User: The target is a CpXC domain-containing protein from Chloroflexota.

Target sequence: MIRVTCFRCRRRFELDPVWVGVELQRQRSRGKSPRHFQAHCPACRAINKISVDEMRKDLEAVSEAIAAALAQQEGAEPAPDSPQPSTAS

Starting nanobody, numbered sequentially along the chain: QVQLVESGGGSVQAGGSLRLSCAASGYTLRFLVMGWFRQAPGKEREGVAALRSNGRPTYYADSVKGRFTVSLDNAKNTVYLQMNSLKPEDTALYYCAASHYSVSEFYDPSVYQYWGQGTQVTVSA

Predicted starting complex, target first:
Amino acid sequence: MIRVTCFRCRRRFELDPVWVGVELQRQRSRGKSPRHFQAHCPACRAINKISVDEMRKDLEAVSEAIAAALAQQEGAEPAPDSPQPSTAS
Amino acid sequence: QVQLVESGGGSVQAGGSLRLSCAASGYTLRFLVMGWFRQAPGKEREGVAALRSNGRPTYYADSVKGRFTVSLDNAKNTVYLQMNSLKPEDTALYYCAASHYSVSEFYDPSVYQYWGQGTQVTVSA
């Protein structure tokens, strides 16, 4: 688990490194190169920026699980940069 | 994009059983915590049961311990609440909730990101 202490309210919360890895890969497939992962504090909603480099060991430790999760989502996820239906209402 | 849909509510006599289901759909469904909440008329929403994504229960309200069991089927992205020995005071609208984040306050509704529409449970004496 990746542990975060909110910079604003000091609430402690955890991130799943597999979920972080999947979300980072989604951004890369959209042509982005994120240096930070943005996590909203569940208590105060402040955006906490966690360095991708600082999470590298955590992400590498679950790299096979990240790859498996991406493969499992392939049929349910829209293609990168594809239009998605939006709810106008 | 995440949608949670509850089912399995209904009316039952005291002492009966119901099994609630919460099916999750959408993109990036890796929740870290999932839980059940309930709200009776005129009362605040309260935590009933919660578990981590590994299927391990993390919380039961004292009023339901020994009677309710929360469980998870990861292959179906579905959380269950088995409710046994139901009492009239269990009557409420039951909500499923989930979050990509884990916090120590599993009972606190304000820390959950996604919510279902609720399913009514009515227990008659």
């Amino acid at each position: 688990m990746i542990r975060v202490t909110c910079f604003r309210c000091r609430r402690r919360f955890e991130l799943d490194p597999v979920w972080v890895g999947v979300e980072l890969q989604r951004q890369r497939s959209r042509g982005k190169s994120p240096r930070h992962f943005q996590a909203h504090c569940p208590a105060c909603r402040a955006i906490n920026k966690i360095s991708v480099d600082e999470m590298r060991k955590d992400l590498e430790a679950v790299s096979e699980a990240i790859a498996a999760a991406l493969a499992q989502q392939e049929g349910a996820e829209p293609a990168p940069d594809s239009p998605q239906p939006s709810t106008a209402s | 994009q995440v949608q949670l849909v509850e089912s399995g509510g209904g009316s039952v006599q005291a002492g009966g059983s119901l099994r609630l289901s919460c099916a999750a759909s959408g993109y990036t469904l890796r929740f870290l915590v999932m839980g059940w909440f309930r709200q009776a008329p005129g009362k605040e929403r309260e935590g009933v049961a919660a578990l981590r994504s590994n299927g391990r229960p993390t919380y039961y309200a004292d009023s339901v311990k020994g009677r309710f069991t929360v469980s998870l089927d990861n292959a179906k992205n579905t959380v269950y609440l088995q409710m046994n020995s139901l009492k009239p005071e269990d009557t409420a609208l039951y909500y499923c909730a989930a979050s990509h984040y884990s916090v120590s306050e599993f009972y606190d509704p304000s820390v959950y990101q996604y919510w279902g529409q609720g399913t009514q449970v009515t227990v008659s004496a």

Reply: Every structure here is computed rather than measured, as is every gain, loss or neutral effect.

User: What's the predicted binding outcome of Tyr27Glu + Arg30Trp in the nanobody?

Reply: A reduction. In the parent sequence, CDR1's Tyr27 hydrogen-bonds to target Arg26 and rests against Gln73, while Arg30 forms a salt bridge with target Asp16 and touches Val18 and Trp19. Tryptophan cannot supply that charge, and glutamate lacks tyrosine's ring. The variant has no reliable pose, so its contacts are unknown.

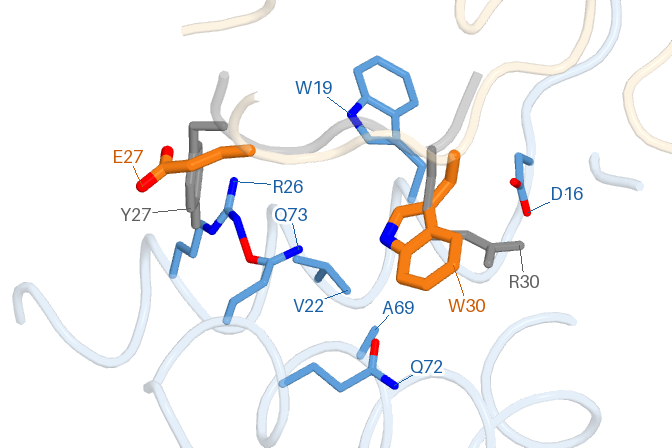
Tyr27Glu + Arg30Trp near target Asp16, Trp19 and Arg26, with old side chains gray, new ones orange and target residues blue. Dashes in these pictures mark polar contacts in a single prediction; the text goes by what most predictions agree on, which may be fewer bonds.

User: Is Leu32Tyr + Ser102Gln expected to be affinity-enhancing or affinity-reducing?

Reply: Expected to be reducing. Leu32 in CDR1 lies against target Met1, Glu14 and Asp16, and Ser102 in CDR3 makes a backbone-to-backbone hydrogen bond with Glu14. Both replacements are larger and may crowd this strand, though the new placement is uncertain.

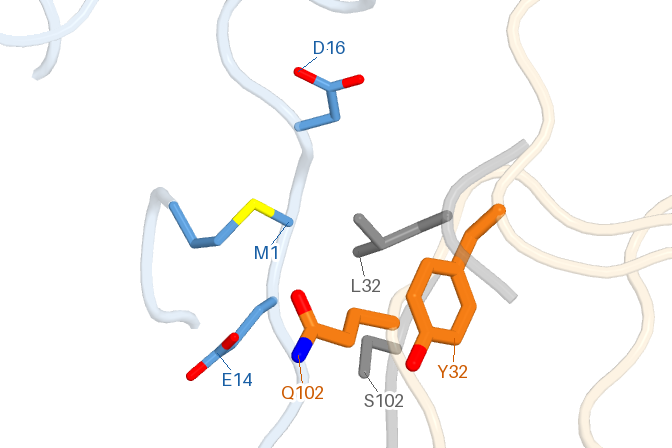
Leu32Tyr + Ser102Gln near target Met1, Glu14 and Asp16.

User: Does Tyr27Gln + Arg30Lys make the binder stick better?

Reply: No, predicted binding worsens, with no dependable pose. Glutamine can still hydrogen-bond and lysine stays positive, yet together they do not stand in for the originals at target Arg26 and Asp16. The shape of the ring or the guanidinium group may matter.

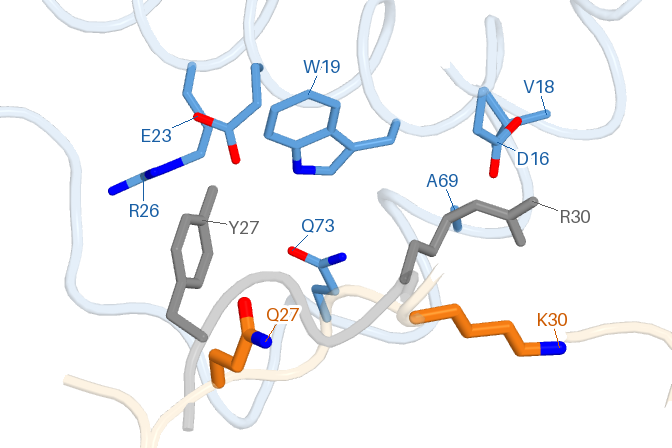
Tyr27Gln + Arg30Lys, overlaid on the parent pose, near target Asp16, Trp19 and Arg26.

User: How does Leu32Phe + Tyr101Asn compare with the parent sequence in affinity?

Reply: It falls short in the prediction and has no clear placement. CDR3's Tyr101 normally nestles among target Phe13, Leu15, Trp19, Ala39 and Pro42 and hydrogen-bonds to the His40 backbone. Polar asparagine seems ill-suited to that hydrophobic patch, but the added bulk at binder position 32 could also be responsible.

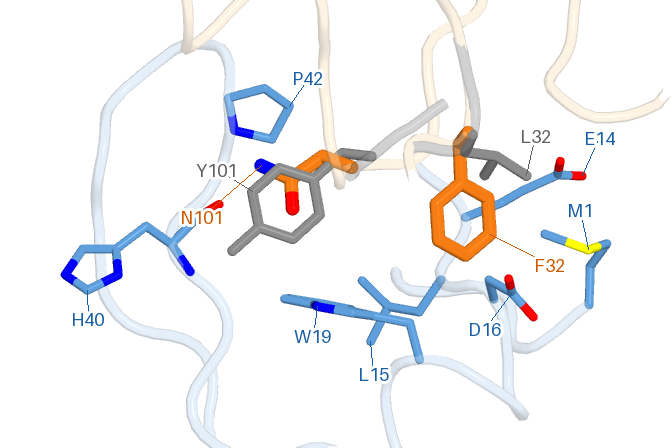
Leu32Phe + Tyr101Asn, overlaid on the parent pose, near target Met1, Leu15, Trp19 and Pro42.

User: What's the computed outcome of Arg52Trp + His100Tyr?

Reply: A reduction. The first mutation removes a salt bridge from CDR2 to target Glu14, and the second enlarges the CDR3 ring lying against target Trp19. Either could hurt, and the pose is too uncertain to say which.

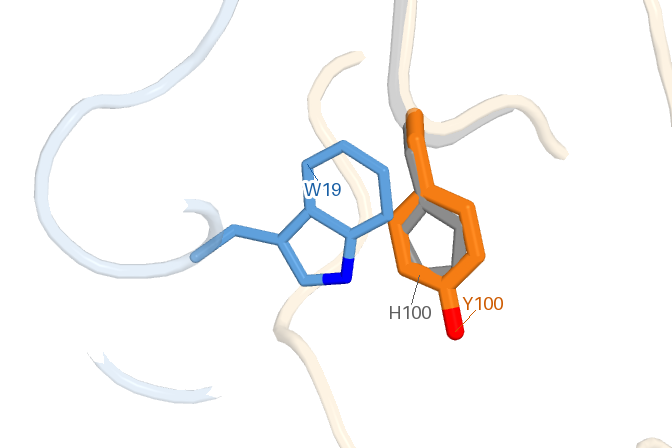
His100Tyr, overlaid on the parent pose, beside target Trp19.

User: Should Tyr27Phe + Glu105Arg enhance or reduce affinity?

Reply: It is expected to reduce it. Phenylalanine lacks the hydroxyl available for bonding to target Arg26. In CDR3, Glu105 forms a salt bridge with target Arg11, so arginine there could bring repulsion. No trustworthy pose emerges to check this.

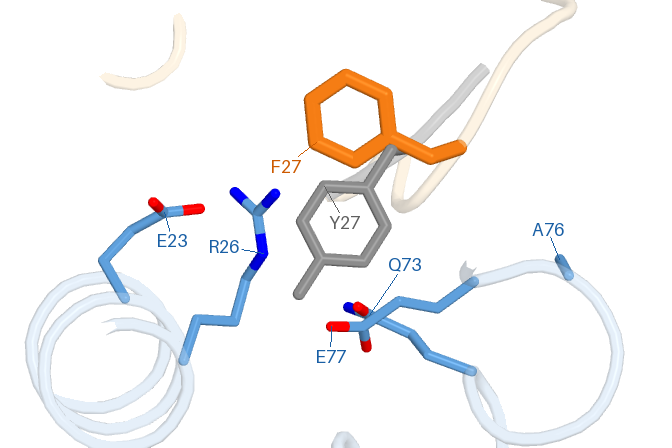
Tyr27Phe, overlaid on the parent pose, near target Glu23, Arg26 and Gln73.

User: Does Thr28Ser + Tyr101Thr improve binding?

Reply: No, predicted binding stays roughly where it was. In CDR1, position 28 trades contact with target Trp19 for a hydrogen bond to Glu23. Thr101 still touches target Phe13, Leu15 and Pro42 but gives up Trp19, Ala39 and the His40 bond, and binder Tyr27 loses its bond to target Arg26. Threonine's methyl group may preserve enough hydrophobic contact, or Ser28 may compensate. The parent sequence stays.

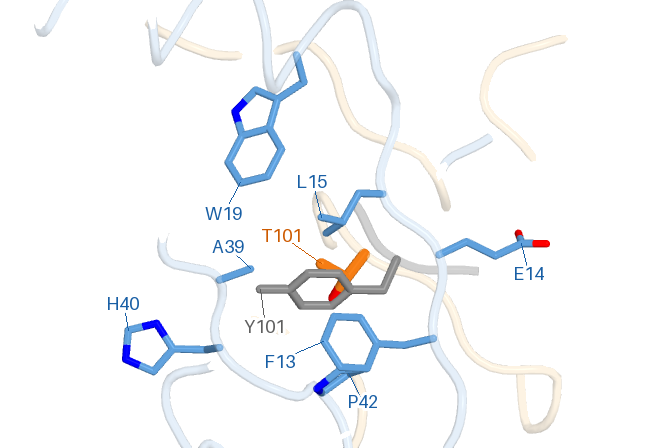
Thr28Ser + Tyr101Thr, showing position 101 near target Phe13, Leu15, Trp19 and Pro42.

User: How does Arg30Glu compare with the parent sequence?

Reply: It is predicted to fall short, without a settled pose. This single mutation puts a negative charge where arginine paired with target Asp16. A lost salt bridge and like-charge repulsion are plausible causes.

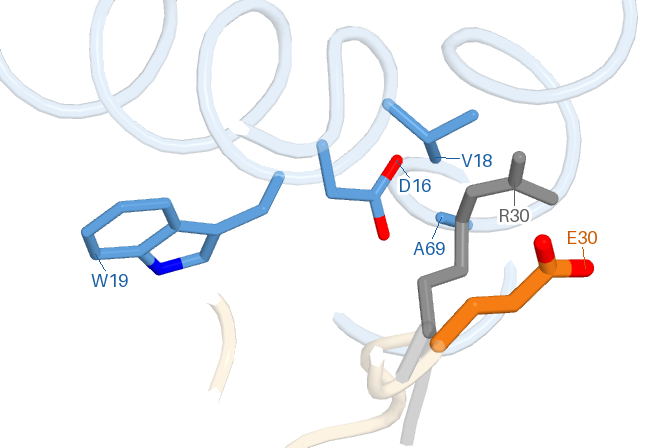
Arg30Glu near target Asp16, Val18 and Trp19.

User: What's the modelled outcome of His100Tyr + Glu105Asp?

Reply: A reduction, with the binder's position unresolved. Aspartate keeps the charge but has less reach toward target Arg11, while tyrosine needs more room beside target Trp19. His100Tyr now appears in two weaker variants, though never alone.

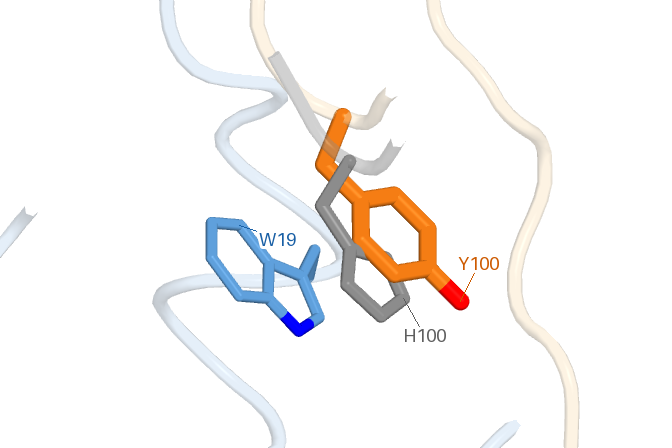
His100Tyr beside target Trp19.

User: Is Thr28Leu expected to be enhancing or reducing?

Reply: Reducing, by the prediction. Thr28 lies against Trp19 on a target helix, where more hydrophobic surface might seem useful, but leucine yields no credible pose. Since serine was tolerated in a pair, this position may prefer a small polar side chain.

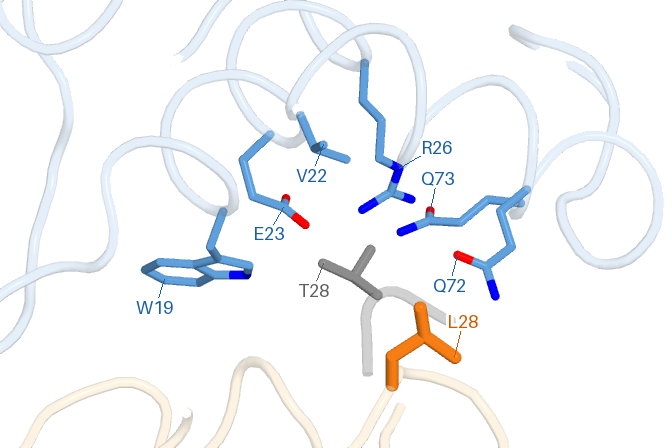
Thr28Leu, overlaid on the parent pose, near target Trp19, Val22 and Glu23.

User: Does Ser110Gly make the binder stick better?

Reply: Yes, predicted binding improves, and this becomes the parent sequence. Ser110 in CDR3 only grazes target Pro42, and glycine grazes Pro42 and Arg45. The larger change is a shifted pose: binder Leu29 meets target Trp19, His100 makes a backbone-to-backbone hydrogen bond with target Asp16, and Asp108 forms a salt bridge with target Arg11. Binder Tyr27 leaves target Arg26, and Arg30 leaves target Val18. Glycine's backbone freedom may let the loop settle more favorably.

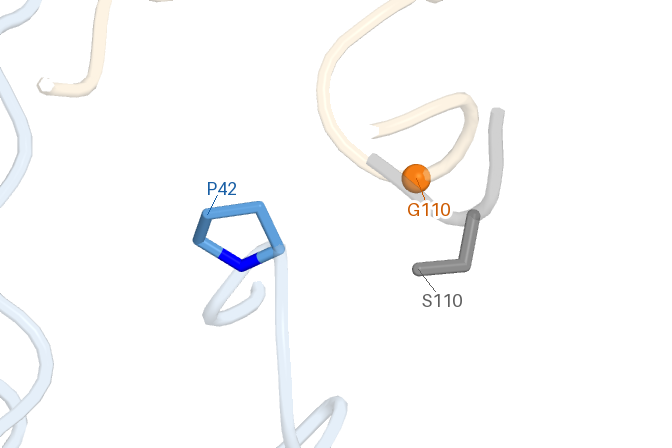
Ser110Gly beside target Pro42.

User: How does Ser102Arg + Glu105Leu compare with that parent?

Reply: It falls far short in predicted affinity, with no reliable placement. Arginine might seem a match for target Glu14, but the existing bond there runs between backbones, and a long side chain may obstruct it. Leucine also removes the salt bridge from binder position 105 to target Arg11.

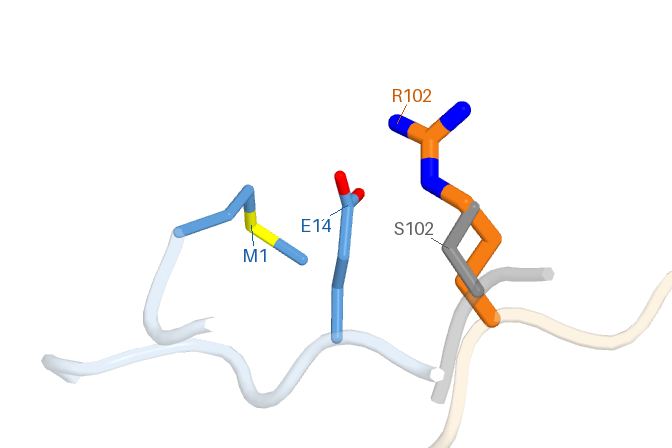
Ser102Arg near target Met1 and Glu14.

User: What's the predicted outcome of Arg30His + Ser102Asp?

Reply: A large reduction. Histidine is shorter than arginine and mostly neutral, a poor substitute in the salt bridge to target Asp16. Aspartate brings negative charge close to target Glu14. Both may suit this acidic stretch badly, though the pose is undetermined.

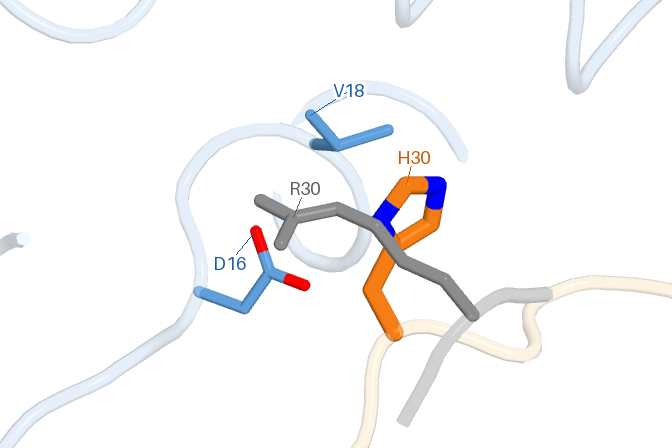
Arg30His near target Asp16 and Val18.

User: Is Val111Leu expected to enhance or reduce affinity?

Reply: It is expected to reduce it sharply, leaving no dependable pose. Val111 in CDR3 only brushes target Arg11 and Pro42, and leucine is a modest enlargement. These contacts do not explain so large a drop.

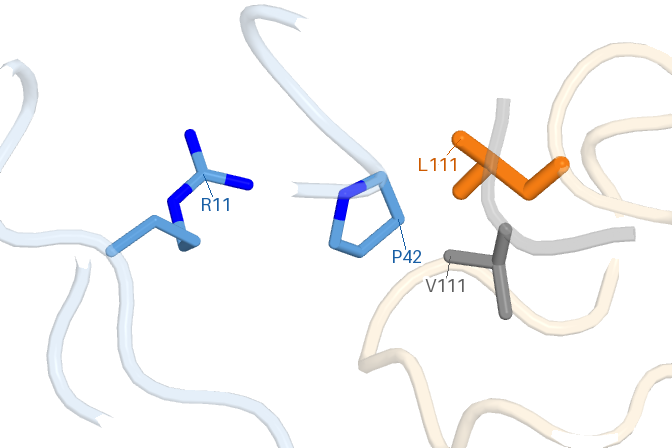
Val111Leu near target Arg11 and Pro42.

User: Does Tyr27Leu + Arg30Gly improve binding?

Reply: No, predicted binding is much worse and the placement unclear. Tyr27 now only skims target Ala76 and Glu77, whereas Arg30 still pairs with target Asp16. Glycine erases that salt bridge and could loosen CDR1, but this round cannot separate the mutations.

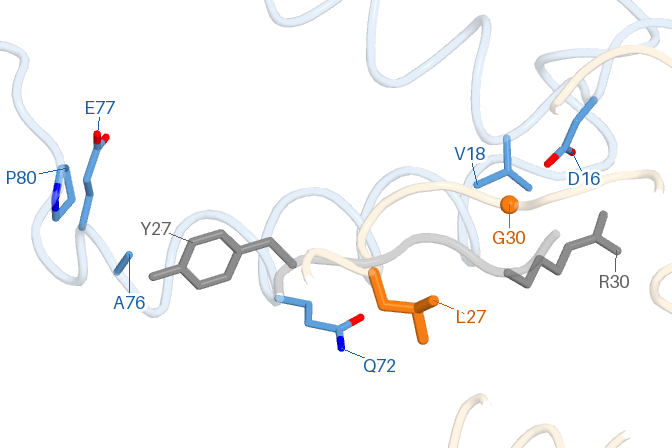
Tyr27Leu + Arg30Gly near target Asp16, Val18, Ala76 and Glu77.

User: How does Gly26Arg + Val111Leu compare with the parent sequence?

Reply: It outperforms the parent in the prediction, and both mutations are carried forward. Binder position 26, in CDR1, has no lasting target contact as glycine or arginine. Leu111 only grazes target Pro42, the pose shifts, and binder Asp108 loses its salt bridge to target Arg11. Because Val111Leu alone did badly on the same parent, Gly26Arg makes the difference in this pairing, though the contacts do not show how.

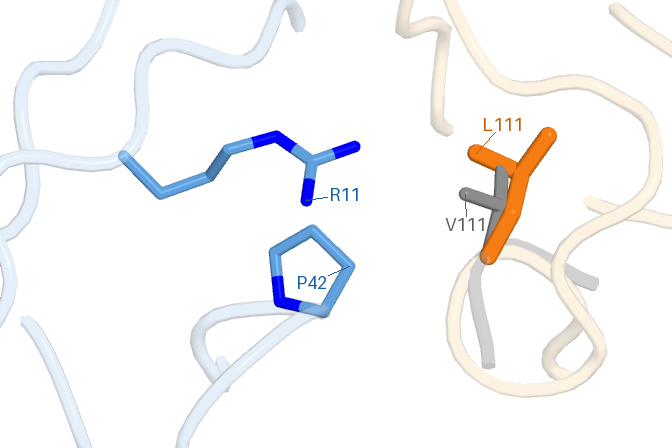
Val111Leu, from the Gly26Arg + Val111Leu pair, near target Arg11 and Pro42.

User: What's the computed outcome of Arg30Gly alone?

Reply: A large reduction, with no convincing pose. In this parent, Arg30 makes only faint contact with target Asp16, too little to explain the loss. Arginine may help shape CDR1 or offer general charge attraction.

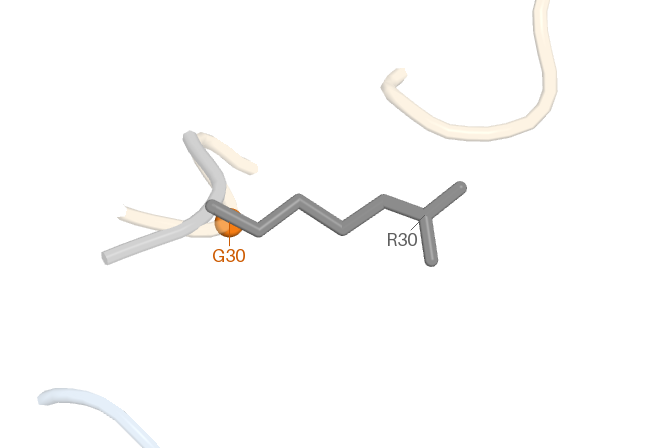
Arg30Gly overlaid on the parent pose, with no target residue close enough to draw.

User: Is Arg56Gly + Val103Ser expected to be enhancing or reducing?

Reply: Expected to be strongly enhancing, so the pair enters the parent sequence. Position 56 in CDR2 has no persistent target contact before or after. In CDR3, Val103 touches target Phe13 and Pro42, while serine keeps only Phe13. Binder Leu111 now rests against Pro42, and Glu105 lies against target Arg11. The smaller serine may make room for these neighbors, but neither mutation is tested alone.

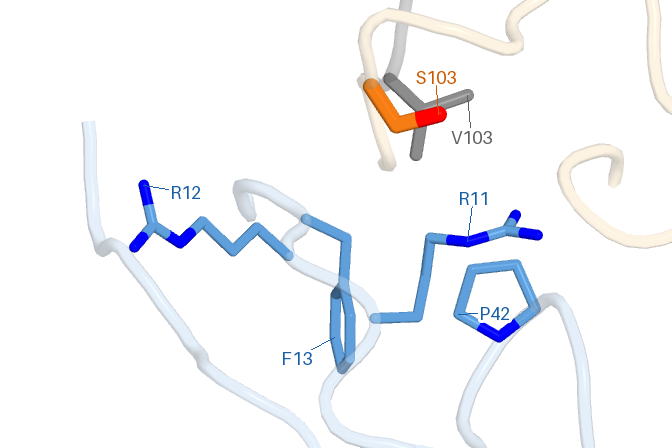
Val103Ser near target Arg11, Phe13 and Pro42.

User: Does Tyr101Phe + Glu105Ser make the binder stick better?

Reply: No, predicted binding is about the same, and the parent sequence stays. The pose shifts, with Phe101 keeping target Phe13, Leu15, Trp19 and Pro42, adding Ala39 and losing the hydrogen bond to His40. Ser105 no longer engages target Arg11. Both polar interactions therefore appear dispensable here, perhaps offset by the ring's fit.

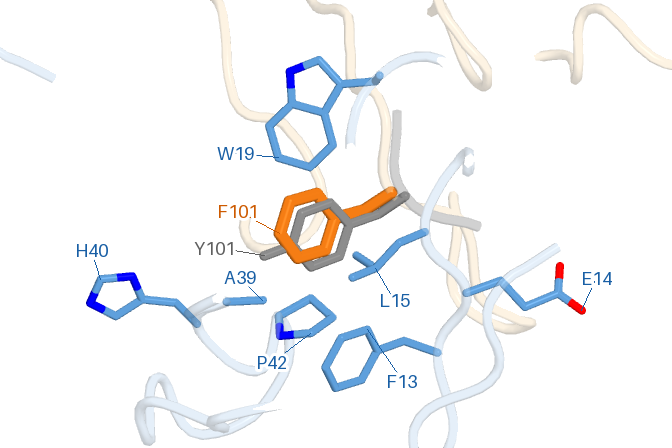
Tyr101Phe near target Phe13, Leu15, Trp19, Ala39, His40 and Pro42.

User: Which design is best overall?

Reply: The one carrying Gly26Arg + Arg56Gly + Val103Ser + Ser110Gly + Val111Leu. It is predicted to bind far better than the start, and its modelled interface is confident.

Final sequence: QVQLVESGGGSVQAGGSLRLSCAASRYTLRFLVMGWFRQAPGKEREGVAALRSNGGPTYYADSVKGRFTVSLDNAKNTVYLQMNSLKPEDTALYYCAASHYSSSEFYDPGLYQYWGQGTQVTVSA

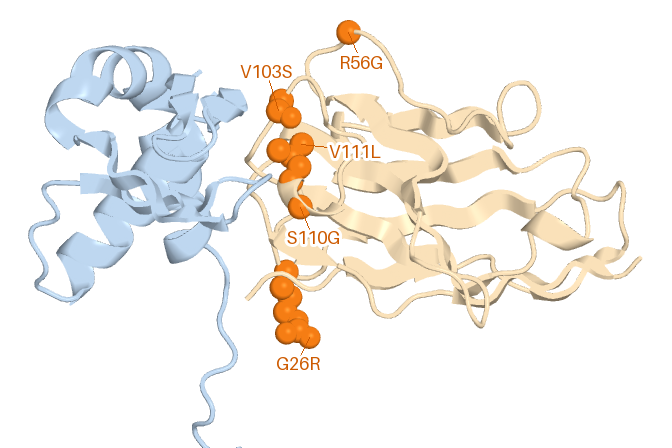
The final complex, with the target pale blue, the binder pale orange and side chains that differ from the start as orange spheres.

User: What does this target want from a binder?

Reply: The predictions favor an interface led by CDR3. Binder His100 and Ser102 bond backbone to backbone with target Asp16 and Glu14, and every variant replacing either does worse, though always alongside another mutation. Position 101 covers the hydrophobic patch of target Phe13, Leu15, Trp19 and Pro42. Tyrosine suits it, and phenylalanine and threonine are each tolerated in a pair.

Small residues nearby are favored: Gly110, whose backbone ends up bonding to target Arg45, and Ser103 against target Phe13, gained together with Gly56. Leu111 covers target Pro42, but is favored only with binder Arg26 present. Glu105 complements target Arg11, although that salt bridge is not essential.

Target Trp19 is surrounded by binder Leu29, His100, Tyr101 and Gln113. In CDR1, Leu29 also reaches target Val22, Thr28 meets Gln72, and Leu32 lies against Met1 and Asp16. The predictions favor keeping binder Arg30, even when its direct contact fades. They disfavor leucine at binder position 28 and, on the weaker evidence of paired mutations, replacing Tyr27, aromatic rings at 32, asparagine at 101, and larger or charged side chains at 102.